# Antibody mutations against a DUF6894 domain-containing protein

The target was a DUF6894 domain-containing protein from Alphaproteobacteria.

Target sequence: MARYYFHLHDYVDVPDPEGQDLPDLAAAIAHAVQQARGLAGELIKETGRVVLSHRIDIEDADGAVLHTLRLADALSIEQ

Starting Fv, numbered sequentially along its heavy (H:) and light (L:) chains: VH: QITLKESGPTLVKPTQTLTLTCTFSGFSSPDDGINASWIRQPPGKALEWLASIDEDDRKFNNPSLKSRLTVTKDTSKNQVVLTMTNMDPVDTATYYCARLNYLDPSSEVIDVWGQGTLVTVSS VL: DIQMTQSPSSLSTSVGDRVTITCRASQGILDYLAWYQQKPGKAPKLLIYAASTLYSGVASRFSGSGSGTDFTFTISSLQPEDVATYFCQQYISKPLTFGQGTKLEIK

Every structure and outcome here was predicted by computation, with nothing measured in a laboratory.

## Round 1: H:Glu55→Arg

H:Glu55→Arg ranked higher than the starting design. The glutamate had rested against target Ser53 and formed a salt bridge with target Arg70, whereas the arginine packed against Arg70, bringing like charges together. These contacts did not explain the gain, but the mutation was carried forward.

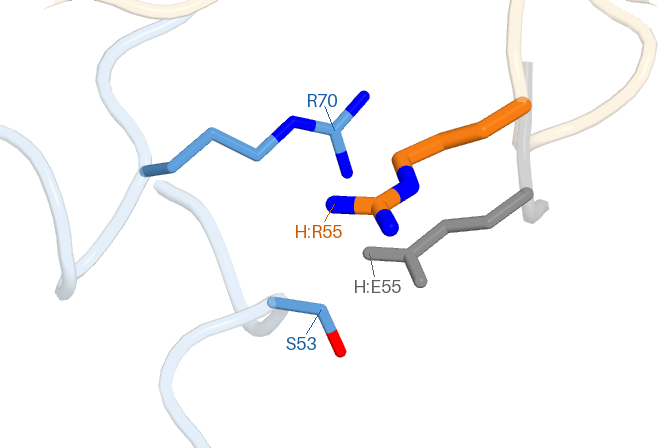
H:Glu55→Arg beside target Ser53 and Arg70, with the old side chain gray, the new one orange and target residues blue. Dashes in these pictures mark polar contacts in a single prediction; the text goes by what most predictions agree on, which may be fewer bonds.

## Round 2: H:Asn35→Leu

H:Asn35→Leu ranked about level with the best design so far and was not kept. Neither the polar amide nor its hydrophobic replacement made a lasting contact with the target.

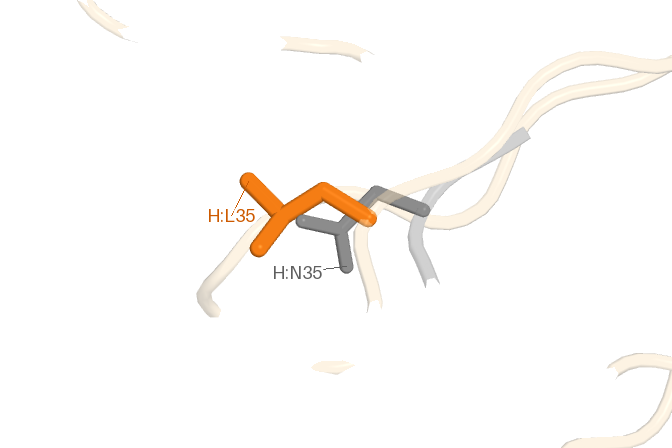
H:Asn35→Leu, with no target residue near enough to draw.

## Round 3: H:Asp56→Tyr, H:Arg58→His, L:Leu30→Trp

Together, H:Asp56→Tyr, H:Arg58→His and L:Leu30→Trp ranked far lower. H:Asp56 had formed salt bridges with target Arg55 and Arg70, H:Arg58 had paired with target Asp57 and hydrogen-bonded to Thr68, and L:Leu30 had lain against target Ala26 and Ile29. The variant could not be placed reliably, so lost charge pairing and added bulk were only possible causes.

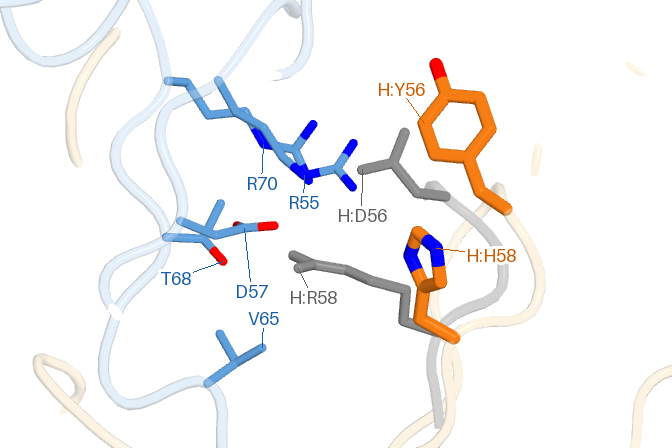
H:Arg58→His and H:Asp56→Tyr, overlaid on the earlier design's pose, with target Arg55, Asp57, Thr68 and Arg70.

## Round 4: H:Glu108→Gln, L:Tyr32→Trp

The design ranked much lower with H:Glu108→Gln and L:Tyr32→Trp. Glutamine removed the charge behind a salt bridge to target Arg70, and tryptophan enlarged a ring that had packed against and hydrogen-bonded to target His67. Either could have mattered, but the variant's position on the target was uncertain.

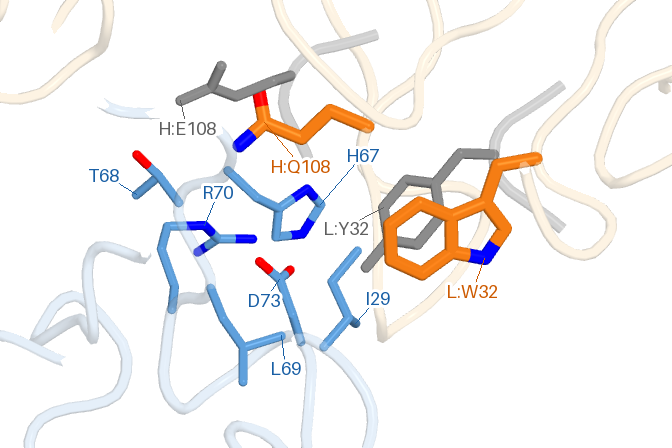
L:Tyr32→Trp and H:Glu108→Gln near target Ile29, His67, Arg70 and Asp73.

## Round 5: H:Arg58→Glu, H:Glu108→Trp, L:Tyr32→Leu

Combining H:Arg58→Glu, H:Glu108→Trp and L:Tyr32→Leu sent the ranking far lower. No dependable complex emerged. In the old arrangement, H:Glu58 would probably have repelled target Asp57, while the other mutations would have removed a salt bridge to target Arg70 and the ring against target His67.

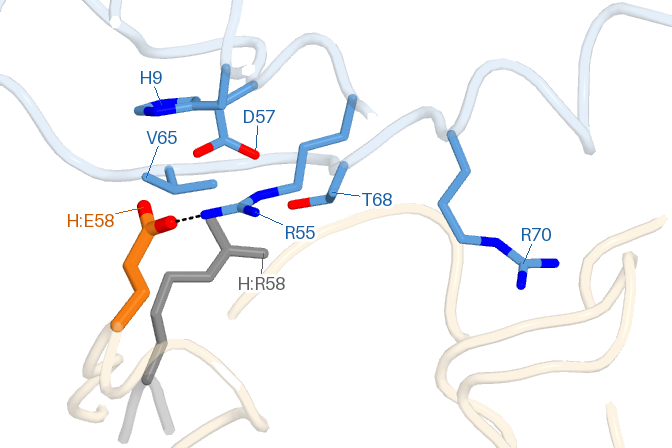
H:Arg58→Glu among target Arg55, Asp57, Thr68 and Arg70.

## Round 6: H:Arg55→Ala, H:Arg58→Gly, H:Ser106→Asp

H:Arg55→Ala, H:Arg58→Gly and H:Ser106→Asp also ranked far lower as a set. They stripped away side chains that had reached target Arg70, Asp57 and Thr68, and put an acid where serine had grazed target Asp73. Lost contacts and charge repulsion were both plausible, though no trustworthy placement was available to check them.

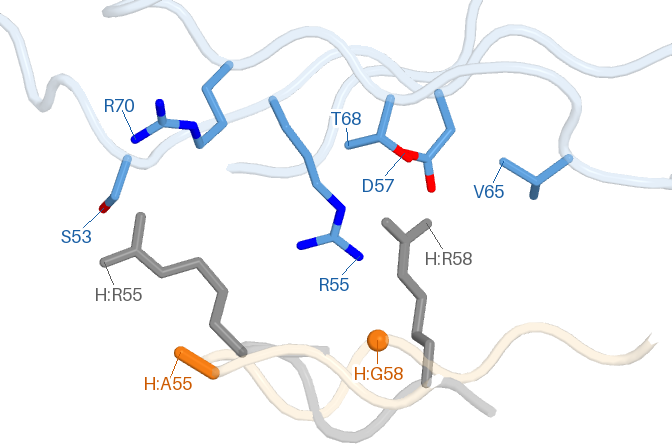
H:Arg58→Gly and H:Arg55→Ala with target Arg55, Asp57, Thr68 and Arg70.

## Round 7: L:Tyr32→Phe, L:Lys94→Val, L:Pro95→Tyr

With L:Tyr32→Phe, L:Lys94→Val and L:Pro95→Tyr, the variant ranked higher and became the best design so far. Lysine had only brushed target Leu66, and proline had made no consistent contact. Both replacements packed against that leucine, and L:Val94 added a backbone-to-backbone hydrogen bond with it. L:Phe32 stayed against target His67 without the tyrosine's hydrogen bond.

Elsewhere, H:Phe60 reached target Val65, and H:Ser106 took over from H:Ser107 in hydrogen bonding to target Asp73. Covering the hydrophobic Leu66 was a likely benefit, although no mutation was isolated here.

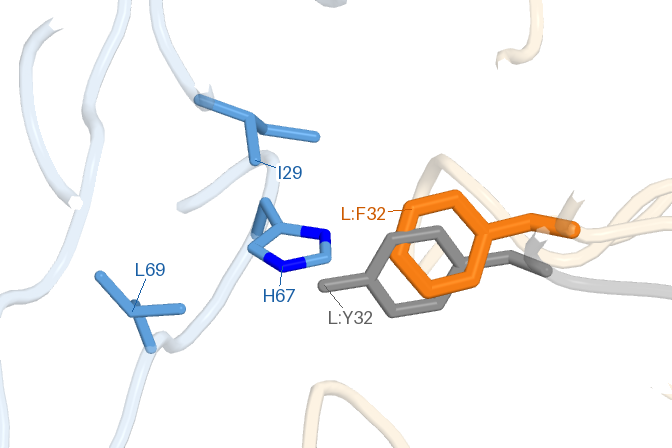
L:Tyr32→Phe beside target Ile29, His67 and Leu69.

## Round 8: H:Tyr102→Glu, L:Phe32→Tyr

The ranking hardly moved with H:Tyr102→Glu and L:Phe32→Tyr, and neither was retained. H:Glu102 traded a hydrogen bond to target Asp73 for a salt bridge with target Arg70, while H:Asp56 lost its bridge to target Arg55. Either ring at L:32 packed against target His67, suggesting that the hydroxyl mattered little.

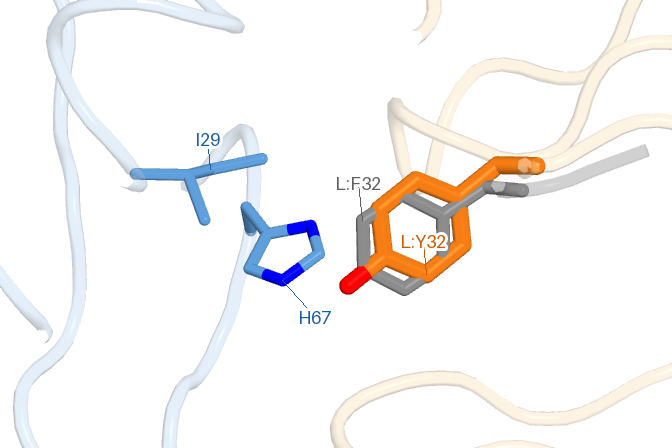
L:Phe32→Tyr next to target Ile29 and His67.

## Round 9: L:Gln27→His, L:Ile92→Met

L:Gln27→His with L:Ile92→Met ranked lower. Histidine lost the glutamine's faint contact with target Asp24 and Leu25. Methionine kept the isoleucine's packing against target Leu25, Ala26 and Ile29 and its backbone hydrogen bond to His67. The contacts thus explained little, though the stiffer, branched isoleucine may have fitted this helix better.

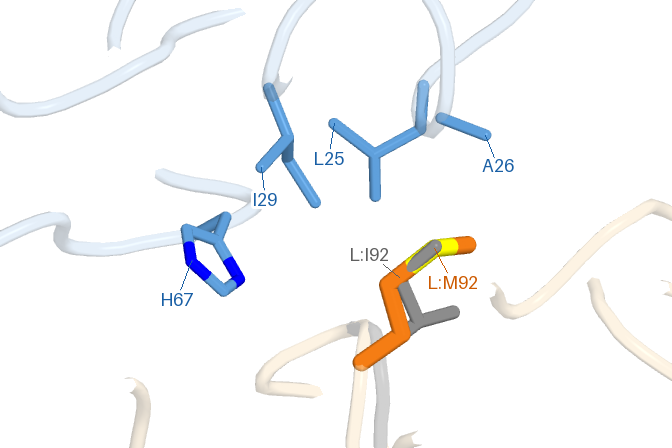
L:Ile92→Met with target Leu25, Ala26, Ile29 and His67.

## Round 10: H:Arg58→Asn, L:Gln27→Asn, L:Phe32→Leu

A far lower ranking followed H:Arg58→Asn, L:Gln27→Asn and L:Phe32→Leu. Short, neutral H:Asn58 lost the salt bridge to target Asp57 and the hydrogen bond to Thr68, merely skimming target Arg55. L:Leu32 scarcely reached target His67, and L:Asn27 held no contact. The losses at H:58 and L:32 seemed the likelier causes, since L:Gln27 had been peripheral.

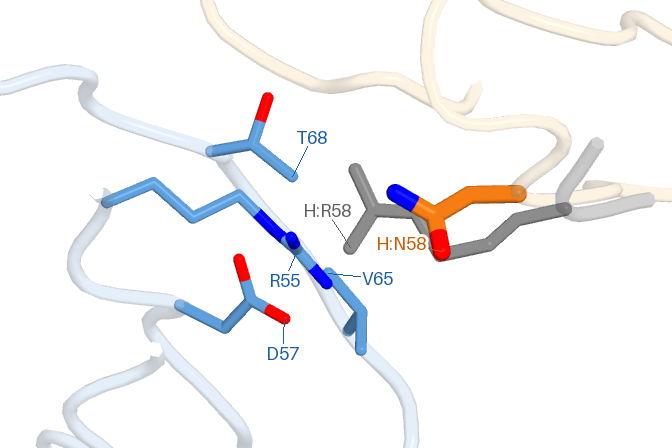
H:Arg58→Asn near target Arg55, Asp57, Val65 and Thr68.

## Round 11: H:Tyr102→Gln, H:Ser106→Gly

H:Tyr102→Gln and H:Ser106→Gly left the ranking essentially unchanged and were set aside. Glutamine gave up the tyrosine's hydrogen bond to target Asp73. Glycine preserved the backbone hydrogen bonds to target His67 and Asp73, which may explain why losing the serine side chain was tolerated.

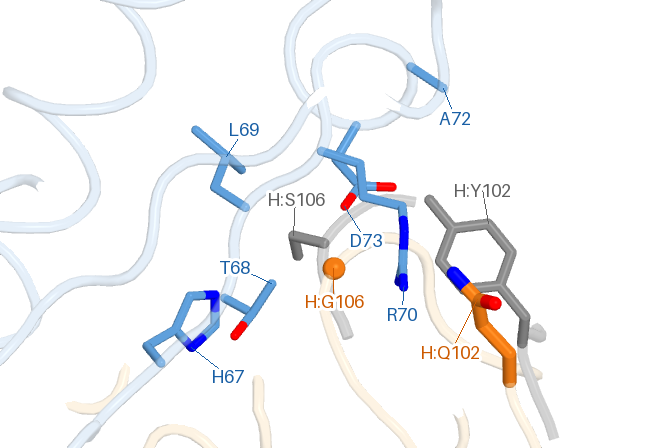
H:Ser106→Gly and H:Tyr102→Gln with target His67, Leu69, Arg70 and Asp73.

## Round 12: H:Arg58→Asn, H:Ser106→Arg, L:Leu30→Phe

The variant carrying H:Arg58→Asn, H:Ser106→Arg and L:Leu30→Phe ranked much lower. It again lacked the arginine that had paired with target Asp57, and it added bulk where serine had met target Asp73 and leucine had met target Ala26 and Ile29. Without a reliable complex, its new contacts remained unknown.

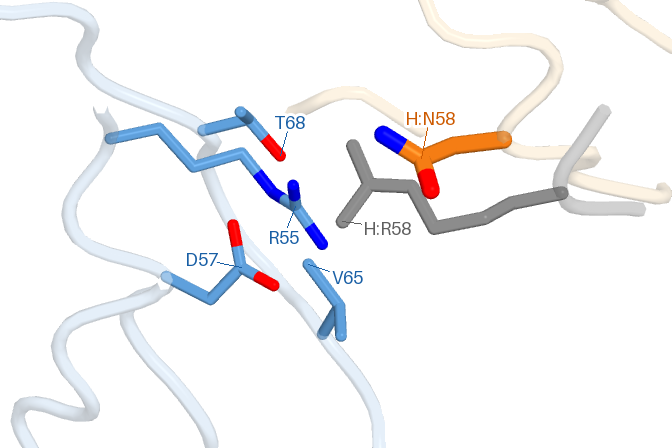
H:Arg58→Asn alongside target Arg55, Asp57, Val65 and Thr68.

## Round 13: H:Asp56→Tyr, H:Asp104→Gln

H:Asp56→Tyr plus H:Asp104→Gln ranked higher, and both were carried forward. H:Tyr56 replaced salt bridges to target Arg55 and Arg70 with packing against both arginines and Thr68, plausibly because aromatic rings lie well against arginine's flat guanidinium group. H:Tyr102 also gained packing against target Arg70, as did H:Ser106 against target His67.

Neither residue at H:104 touched the target consistently, but removing its charge could have helped indirectly. The result also suggested that H:Tyr56 alone had not caused the drop in round 3.

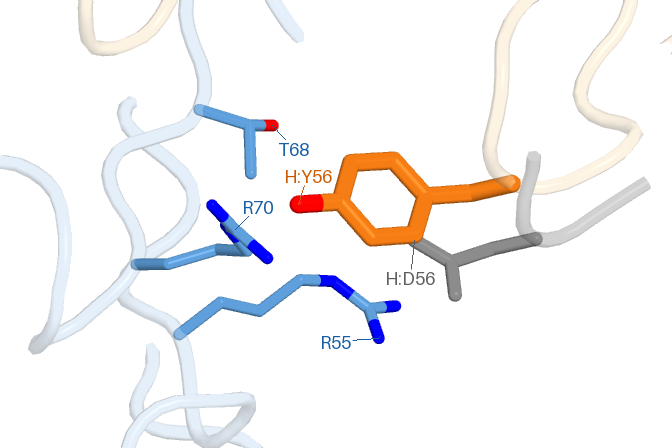
H:Asp56→Tyr beside target Arg55, Thr68 and Arg70.

## Round 14: H:Ser107→His

H:Ser107→His roughly tied with the best design so far and was not adopted. Serine had only grazed target His67, and histidine made no stable contact. Losses nearby, including a hydrogen bond from H:Ser106 to His67, carried no evident cost.

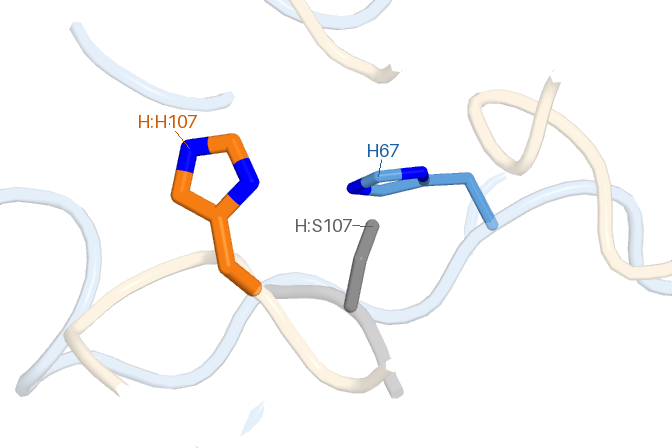
H:Ser107→His near target His67.

## Round 15: L:Tyr95→Thr

On its own, L:Tyr95→Thr ranked lower. The short threonine no longer reached target Leu66, and some heavy-chain contacts with target Thr68 and Asp73 also disappeared. This isolated a contribution from the tyrosine, whose ring probably covered Leu66 and may have steadied the wider interface.

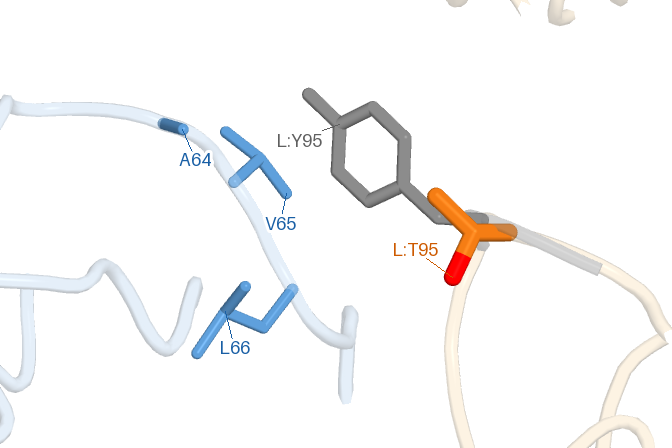
L:Tyr95→Thr with target Ala64, Val65 and Leu66.

## The final design and what the target favored

The design from round 13 was the best overall and ranked far higher than the start, with a confidently predicted interface. It carried H:Glu55→Arg, H:Asp56→Tyr, H:Asp104→Gln, L:Tyr32→Phe, L:Lys94→Val and L:Pro95→Tyr.

Final sequence: VH: QITLKESGPTLVKPTQTLTLTCTFSGFSSPDDGINASWIRQPPGKALEWLASIDRYDRKFNNPSLKSRLTVTKDTSKNQVVLTMTNMDPVDTATYYCARLNYLQPSSEVIDVWGQGTLVTVSS VL: DIQMTQSPSSLSTSVGDRVTITCRASQGILDFLAWYQQKPGKAPKLLIYAASTLYSGVASRFSGSGSGTDFTFTISSLQPEDVATYFCQQYISVYLTFGQGTKLEIK

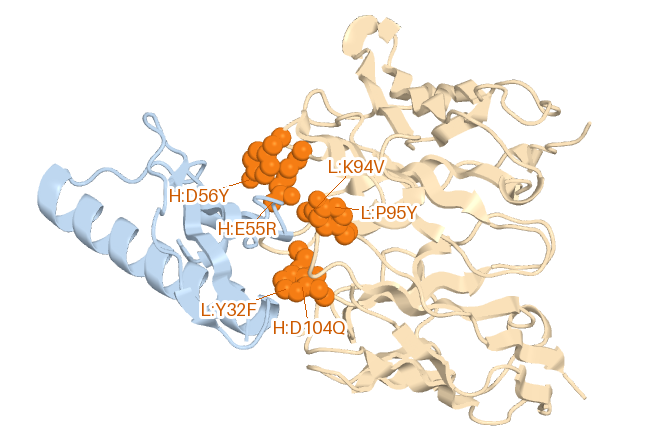
The whole final complex, with the target pale blue, the binder pale orange and side chains that differ from the start as orange spheres.

On the light chain, the predictions favored hydrophobic coverage: aliphatic L:Leu30 and L:Ile92 against the target helix bearing Ala26 and Ile29, phenylalanine or tyrosine at L:32 against target His67, and L:Val94 with aromatic L:Tyr95 over target Leu66.

On the heavy chain, they favored long, positive H:Arg58 reaching target Asp57 and Thr68, and aromatic H:Tyr56 against target Arg55 and Arg70. Arginine outranked glutamate at H:55 for unclear reasons. A small residue at H:106 suited backbone hydrogen bonding to target Asp73, while H:35, H:102 and H:107 tolerated the replacements tried.

The predictions argued against replacing H:Arg58, since every variant lacking it ranked far lower, although it was never mutated alone. Threonine at L:95 was directly disfavored. Bulkier residues at L:30 or H:106, leucine or tryptophan at L:32, methionine at L:92 and loss of H:Glu108 also warranted caution, though each was seen only in combination.